The target is an anti-sigma-factor antagonist (STAS) domain protein from Methanomicrobiales.

Target sequence: MEDHLSIQEREISGITILDISGRIDAATSSQIEGELGKKIDTGVTTLILNMKDLSYISSSGLRVILAALKRVKAEEGTIALATLQPGPGEVFKMTGFDRLFPISPSVEQAVEKLKS

Starting nanobody, numbered sequentially along the chain: QVQLVESGGGLVQPGGSLRLSCVASGFTFDPDLIYFMGWFRQAPGKEREGLSRILLAVDGLTSYSDSVKGRFTISRDNAKNTVYLQMNSLKPEDTAVYYCARLAITPRNRLTVDYWGQGTQVTVSS

Predicted starting complex, target first:
């Protein structure tokens, strides 16, 4: 089974970072849905998804991330994406999701944009 | 069963306007899956070309081909399961059959049409 997803949480300058590695597909999308849901349920409205090690995202993954964005936008927050690989980056470009999510080349740059 | 029914075509003078409608049935515009609605056209002897698309789940995420950008506007009314194409400043080269379509993302991450409408004729008299 090559469908693996690992999610690790950390915090930088008061901003929640989820370090995501592996694949977000039909078999794994509920895992990231659960992790995003838990953080948003606790009142977190600004998150960074570090996608440096994310190799694939399906339409079910896109749905999950879009639903989370809608939730945090309702509280005037956002979800920023950092360090997209070419494959997932092409998906975001194809769908126009790159116009919905702030995208940065590094977690550090994403943090700096959200602090300002 | 998914069905897409276009209306609003007809004959119009150059510089005029038309509004096309596409009523969808067999699915709702609610976002359990990522779908786009789109407009395509096909002039006689030419390949079908994509003109515009709109994401069903989020307002304002639209795209346009260069040939119609600035003149055509796609919009939707989720309560009516309807997508629209407002066509302004029409030119003789806009004469074609116009098709409504639903687009989905394949497992290989391509955006493809999975359902076509029957088409409606638009003729811009010169």
């Amino acid at each position: 089974m090559e469908d693996h997803l690992s999610i690790q949480e950390r915090e930088i300058s008061g901003i929640t970072i989820l370090d995501i590695s592996g694949r977000i597909d039909a078999a794994t999308s509920s895992q990231i849905e659960g992790e995003l849901g838990k953080k948003i349920d606790t009142g977190v409205t600004t998150l960074i998804l570090n996608m440096k090690d994310l190799s694939y995202i399906s339409s079910s993954g896109l749905r999950v991330i879009l639903a989370a964005l809608k939730r945090v936008k309702a509280e005037e927050g956002t979800i920023a994406l950092a360090t997209l690989q070419p494959g997932p980056g092409e998906v975001f470009k194809m769908t126009g999701f790159d116009r919905l999510f702030p995208i940065s080349p590094s977690v550090e740059q994403a943090v700096e944009k959200l602090k300002s | 069963q998914v069905q897409l029914v276009e209306s609003g075509g007809g004959l119009v003078q150059p510089g005029g306007s038309l509004r096309l409608s596409c009523v969808a049935s067999g699915f709702t515009f609610d976002p359990d899956l990522i779908y786009f609605m789109g407009w395509f056209r096909q002039a006689p002897g030419k390949e079908r070309e994509g003109l515009s698309r709109i994401l069903l789940a989020v307002d304002g995420l639209t795209s346009y081909s260069d040939s119609v950008k600035g003149r055509f506007t796609i919009s939707r009314d989720n309560a009516k399961n309807t997508v629209y194409l407002q066509m302004n400043s029409l030119k003789p080269e806009d004469t074609a059959v116009y098709y409504c379509a639903r687009l989905a993302i394949t497992p290989r991450n391509r955006l493809t049409v999975d359902y076509w409408g029957q088409g409606t004729q638009v003729t811009v008299s010169s």

All structures and binding effects described here come from computational predictions of the complex, not from measurements.

## Mutant 1

A57N and D59L, both in the nanobody's CDR2, greatly reduce predicted binding. Originally, the Ala57 backbone hydrogen-bonds to target Lys70, while Asp59 has no stable partner. The mutant cannot be placed reliably on the target, so its contacts offer no explanation. The starting nanobody remains the current lead.

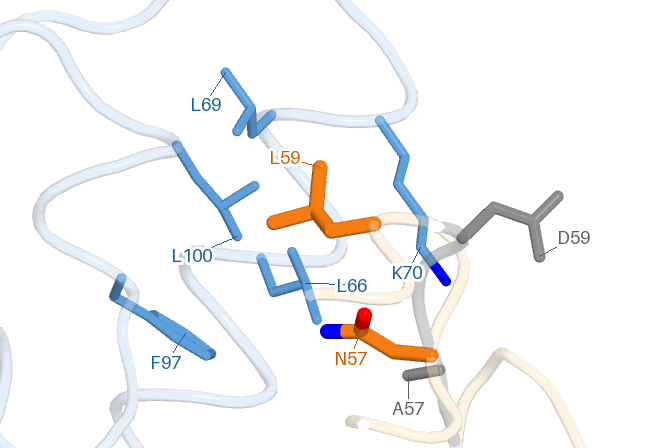
A57N and D59L overlaid on the starting pose near target Leu66 and Lys70, with old side chains gray, new ones orange and target residues blue. In every panel, a dashed line is a polar contact in that particular model; the text goes by what most predictions agree on, which may be fewer bonds.

## Mutant 2

The CDR2 changes L56I, A57N, V58I and D59L improve predicted binding, making this the current lead. The nanobody repositions, and Ile58 meets target Ser59, Leu62, Arg63 and Phe97, whereas Val58 met Leu66 and Leu100. Leu59 now covers target Leu66, and the backbone bond from position 57 moves from target Lys70 to Arg63. In CDR1, Pro31 and Leu33 gain backbone hydrogen bonds to target Ser59.

A57N and D59L were unfavorable as a pair, so their effect depends on their neighbors. Position 56 makes no lasting contact, which suggests Ile58 as the likelier cause of the better fit.

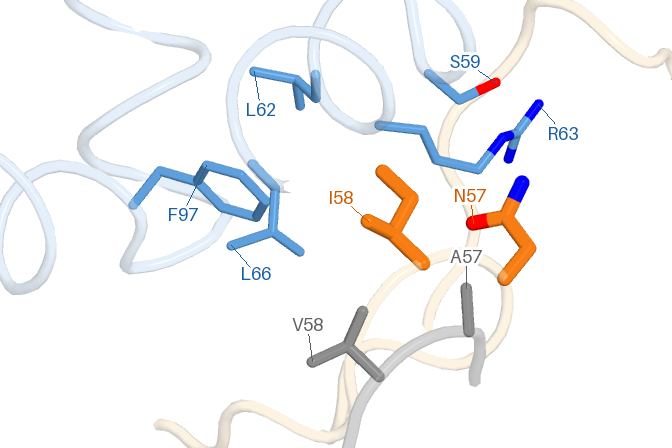
V58I and A57N near target Leu62, Arg63 and Phe97, with the earlier nanobody overlaid on the new pose.

## Mutant 3

N109F and R110T in CDR3 bring a predicted gain, and both are kept. Asn109 touched target Gly87 and Val91; Phe109 retains these and adds Tyr56 and Pro88. An aromatic ring plausibly suits this largely nonpolar patch better than a small amide. Thr110 only grazes target Met94, where Arg110 had no stable contact, but its contribution cannot be separated.

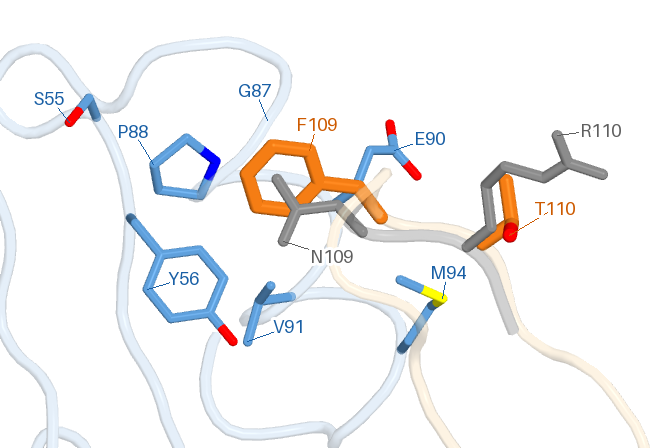
N109F and R110T beside target Tyr56, Gly87, Pro88, Val91 and Met94.

## Mutant 4

With G60D in CDR2 and A104R in CDR3, predicted binding is improved, and both join the current lead. Neither position touches the target consistently, before or after. Nearby Leu59 gains contact with target Phe97, perhaps through an adjustment of the loop, but the contacts do not directly explain the gain.

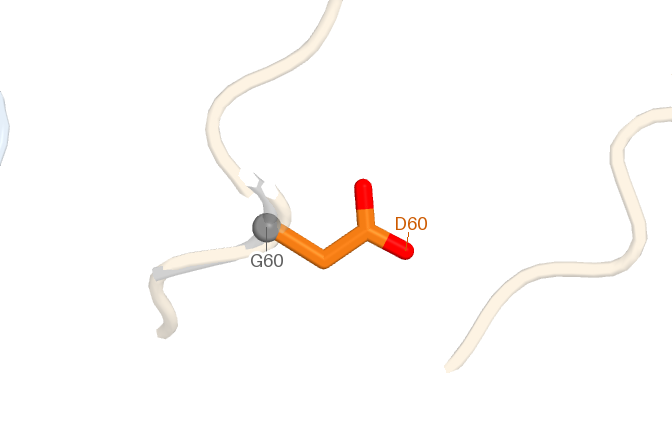
G60D, with no target residue near enough to show.

## Mutant 5

F29Y in CDR1 and L59G in CDR2 cause a large predicted loss and are discarded. Position 29 has no stable target contact in either form. Glycine gives up Leu59's contacts with target Leu66 and Phe97, probably uncovering nonpolar surface and loosening the loop. CDR1 also loses contacts, so F29Y may contribute indirectly.

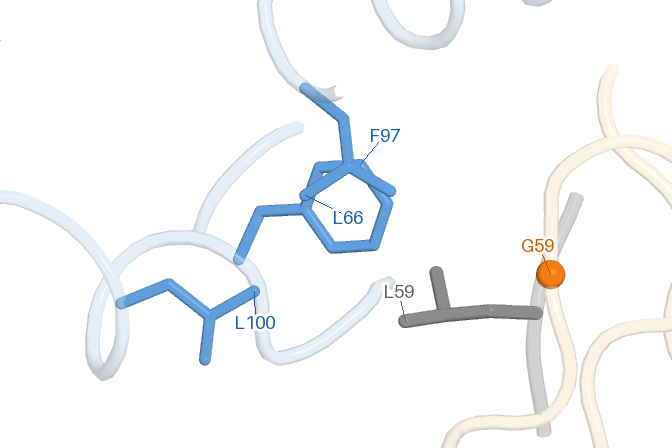
L59G beside target Leu66, Phe97 and Leu100.

## Mutant 6

Combining D32F, L33N, I58L and L111F sharply reduces predicted binding, so the current lead stands. In that lead, Asp32 of CDR1 hydrogen-bonds with target Ala26, Ser58, Ser59 and Ser60. Phenylalanine cannot supply the side-chain bonds in this network. That is a plausible cause, but the changes span all three CDRs and the mutant has no reliable pose to inspect.

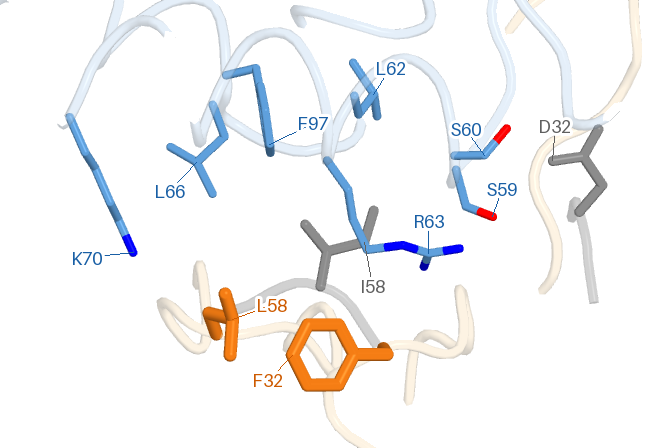
D32F and I58L overlaid on the lead's pose near target Ser59, Ser60, Leu62 and Arg63.

## Mutant 7

I34S in CDR1 and L61D in CDR2 give a large predicted loss and are dropped. Ile34 rested against target Ser58, Ser59 and Leu62, while serine only brushes the last two. Asp61 trades leucine's contacts with target Gly96, Phe97 and Leu100 for contact with Thr95 and a salt bridge to Arg99. The new charge pair apparently cannot repay the lost nonpolar packing.

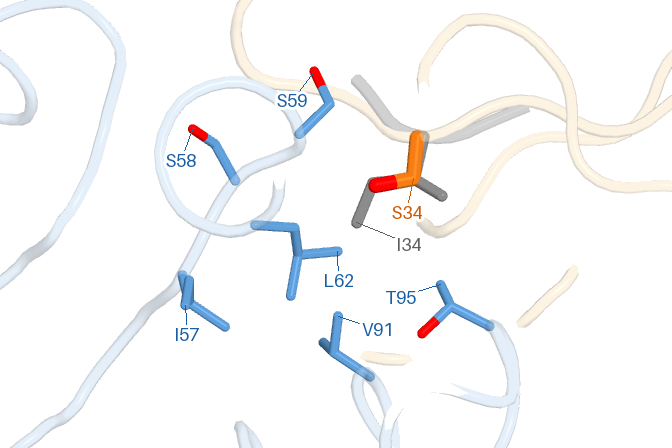
I34S beside target Ser58, Ser59 and Leu62.

## Mutant 8

R53Y, L59M, L61N and T62W, all in CDR2, reduce predicted binding and are not kept. Tyr53 loses arginine's hydrogen bond to the target Met94 backbone, Met59 keeps target Leu66 but not Phe97, and Asn61 disengages. Trp62 reaches target Leu66, Gly96, Phe97 and Leu100, and bonds to the Thr95 backbone where threonine bonded to Arg99. By covering the patch Leu61 vacates, tryptophan may soften the loss.

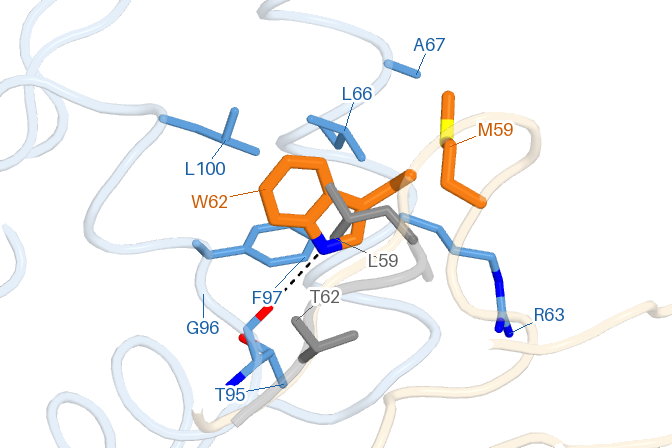
T62W and L59M near target Leu66, Phe97 and Leu100, with the lead overlaid on the new pose.

## Mutant 9

Two reversions, I58V and F109N, reduce predicted binding greatly, leaving the current lead in place. The pose moves, and Val58 holds none of isoleucine's contacts around target Leu62 and Phe97. Asn109 hydrogen-bonds to the target Ser55 backbone but loses Tyr56. Both larger side chains may help hold the nanobody's orientation.

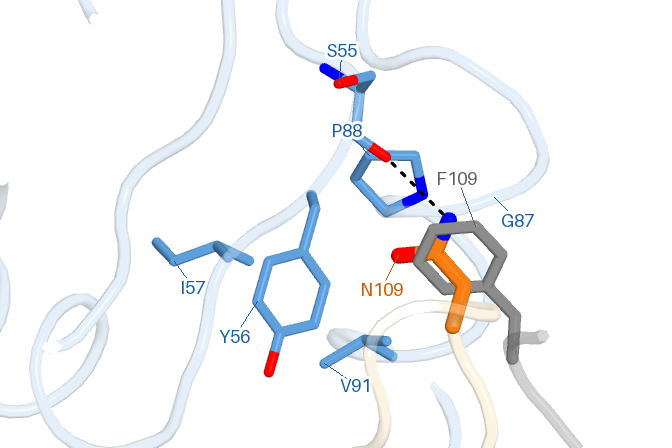
F109N beside target Ser55, Tyr56, Pro88 and Val91.

## Mutant 10

D32K in CDR1 and I105L in CDR3 produce a large predicted loss, and neither is retained. Asp32 lies near target Asp25, so reversing its charge might look attractive. Yet the nanobody shifts and Lys32 merely skims target Arg63, suggesting that aspartate's hydrogen bonds outweigh any repulsion. Meanwhile, position 105 exchanges target Val91 and Met94 for Thr95.

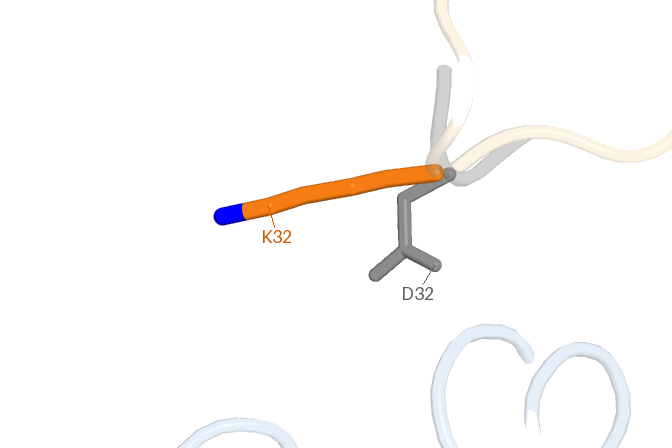
D32K, with the lead overlaid on the new pose and no target residue near enough to show.

## Mutant 11

With I34H, L61T, F109L and L111I, predicted binding is far lower, and the set is discarded. Ile34, Leu61 and Phe109 cover separate patches around target Leu62, Phe97 and Tyr56, respectively, while Leu111 is marginal. Smaller or more polar replacements could weaken all three patches, but no dependable pose emerges to confirm this.

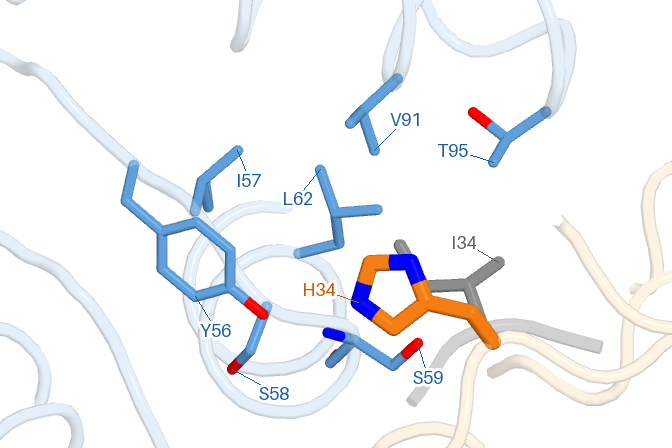
I34H near target Ser58, Ser59 and Leu62.

## Mutant 12

P31N in CDR1 and R53W in CDR2 strongly reduce predicted binding and are dropped. The Pro31 backbone bonded to target Ser59, and Arg53 to the target Met94 backbone. In the altered pose, neither replacement engages the target and Asp32 loses contacts too. Proline's rigidity may shape CDR1, and tryptophan may lack arginine's flexible reach.

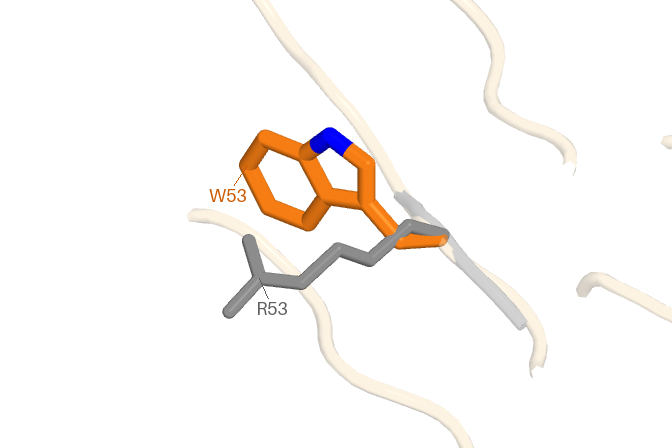
R53W, with the lead overlaid on the new pose and no target residue within drawing range.

## Mutant 13

F36Y in CDR1 and F109M in CDR3 lead to a large predicted loss, so the current lead stays. Phe36 lay against target Met94 and Thr95, whereas Tyr36 hydrogen-bonds to the Thr95 backbone. As the nanobody reorients, Met109 keeps target Val91 but leaves Tyr56, Gly87 and Pro88 for Ser58, Ser59 and Leu62. Either the added hydroxyl or the missing ring could drive this rearrangement, which also costs CDR1 contacts.

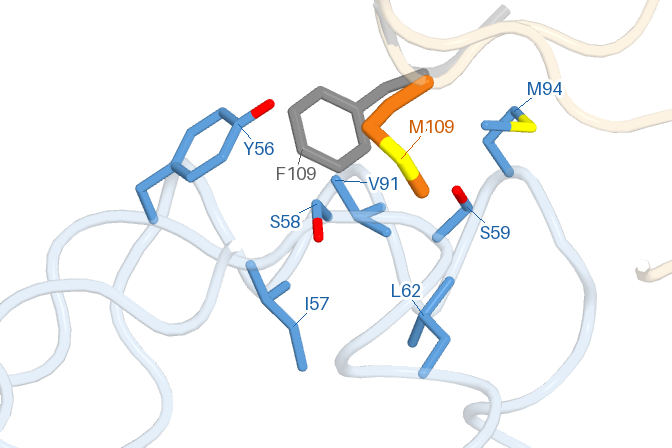
F109M near target Tyr56, Ser59, Leu62 and Val91, with the lead overlaid on the new pose.

## Mutant 14

After D32F and L59F, predicted binding is much reduced, and neither is kept. Phe59 retains target Leu66 and swaps Phe97 for Leu69, Lys70 and Leu100. Phe32, however, only brushes target Arg63 in a displaced pose. Wider CDR2 contact seems unable to replace CDR1's hydrogen bonds to the target serines.

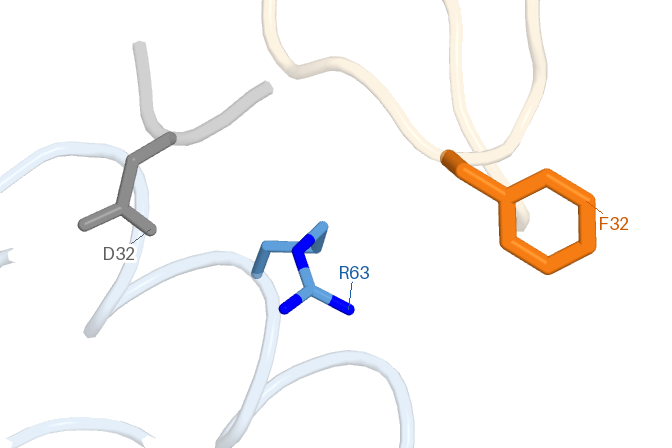
D32F near target Arg63, with the lead overlaid on the new pose.

## Mutant 15

D32Y, R53K, N57G and I105L together give a large predicted loss and are set aside. The pose changes, leaving Tyr32 in faint contact with target Ser60 and Arg63. Lys53 loses the bond to target Met94 despite keeping the charge, Gly57 loses the one to target Arg63, and Leu105 moves to target Thr95. This fits a need for Asp32 without isolating it.

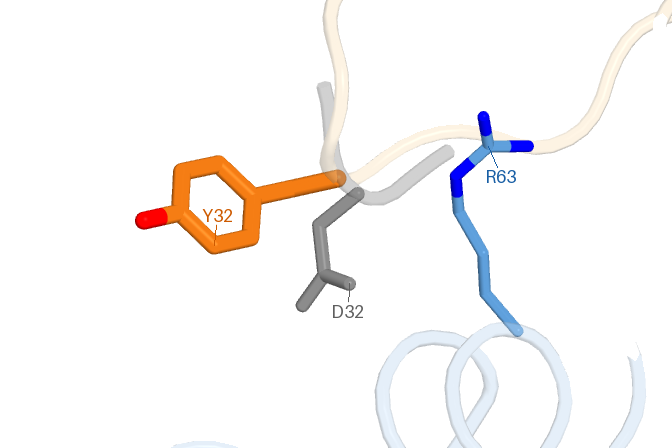
D32Y beside target Arg63, with the lead overlaid on the new pose.

## Mutant 16

I105Y and F109K in CDR3 reduce predicted binding steeply, and the current lead holds. Tyr105 preserves isoleucine's contacts with target Val91 and Met94, but Lys109 abandons the patch around target Tyr56 and Pro88. Placing a charge at that nonpolar site is the likelier cause, although tyrosine's bulk may also matter.

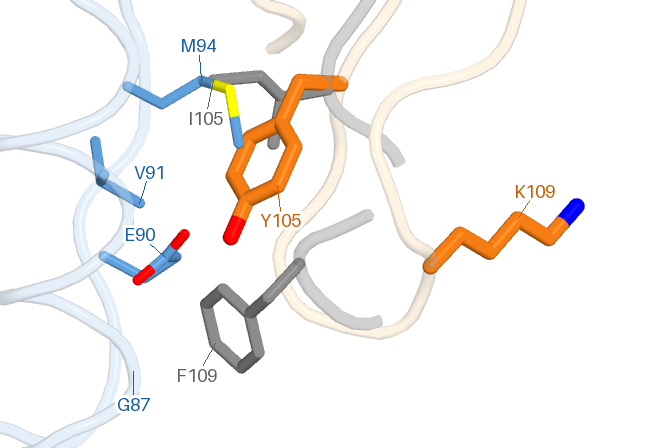
F109K and I105Y near target Gly87, Glu90, Val91 and Met94, with the lead overlaid on the new pose.

## Mutant 17

L59P in CDR2 and F109N in CDR3 bring a large predicted loss and are not adopted. Pro59 still touches target Leu66 but loses Phe97, as does the nanobody's Leu55. Asn109 keeps target Gly87 and Val91 without reaching Tyr56 or Pro88. Thinner nonpolar packing at both sites probably accounts for the result.

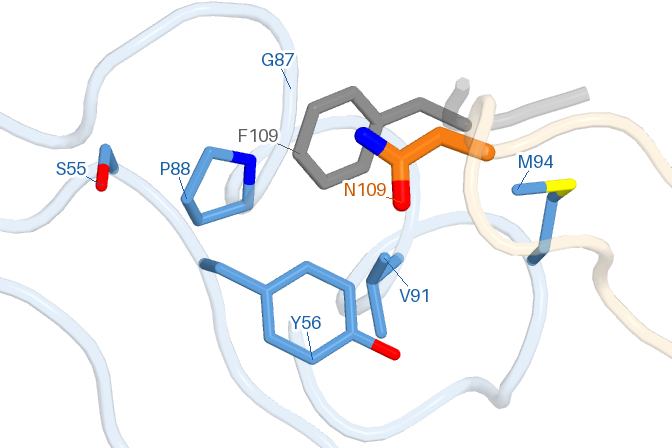
F109N near target Tyr56, Gly87, Pro88 and Val91.

## The resulting design

Mutant 4 is the best overall, with predicted binding greatly improved over the start. It carries L56I, A57N, V58I, D59L, G60D, A104R, N109F and R110T.

Final sequence: QVQLVESGGGLVQPGGSLRLSCVASGFTFDPDLIYFMGWFRQAPGKEREGLSRILINILDLTSYSDSVKGRFTISRDNAKNTVYLQMNSLKPEDTAVYYCARLRITPRFTLTVDYWGQGTQVTVSS

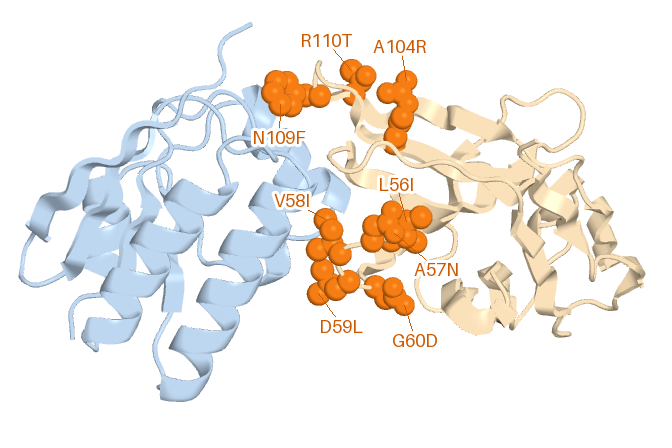
The final complex, with the target pale blue, the nanobody pale orange and changed side chains as orange spheres.

The predictions favor a polar anchor supported by nonpolar packing. The anchor is Asp32, which works with the Pro31 and Leu33 backbones to hydrogen-bond around target Ser58 to Ser60. Arg53 adds a bond to the target Met94 backbone.

For packing, they favor aliphatic side chains at nanobody positions 34, 55, 58, 59 and 61, facing target Leu62, Leu66, Phe97 and Leu100. Phe36 and Ile105 cover the area around target Met94, and an aromatic ring at 109 suits target Tyr56, Pro88 and Val91.

Because every mutant combines changes, these individual preferences are inferences. The predictions argue against putting lysine or an aromatic residue at 32, shrinking or adding polarity to the nonpolar contact residues, and trading established packing for a lone salt bridge or hydrogen bond.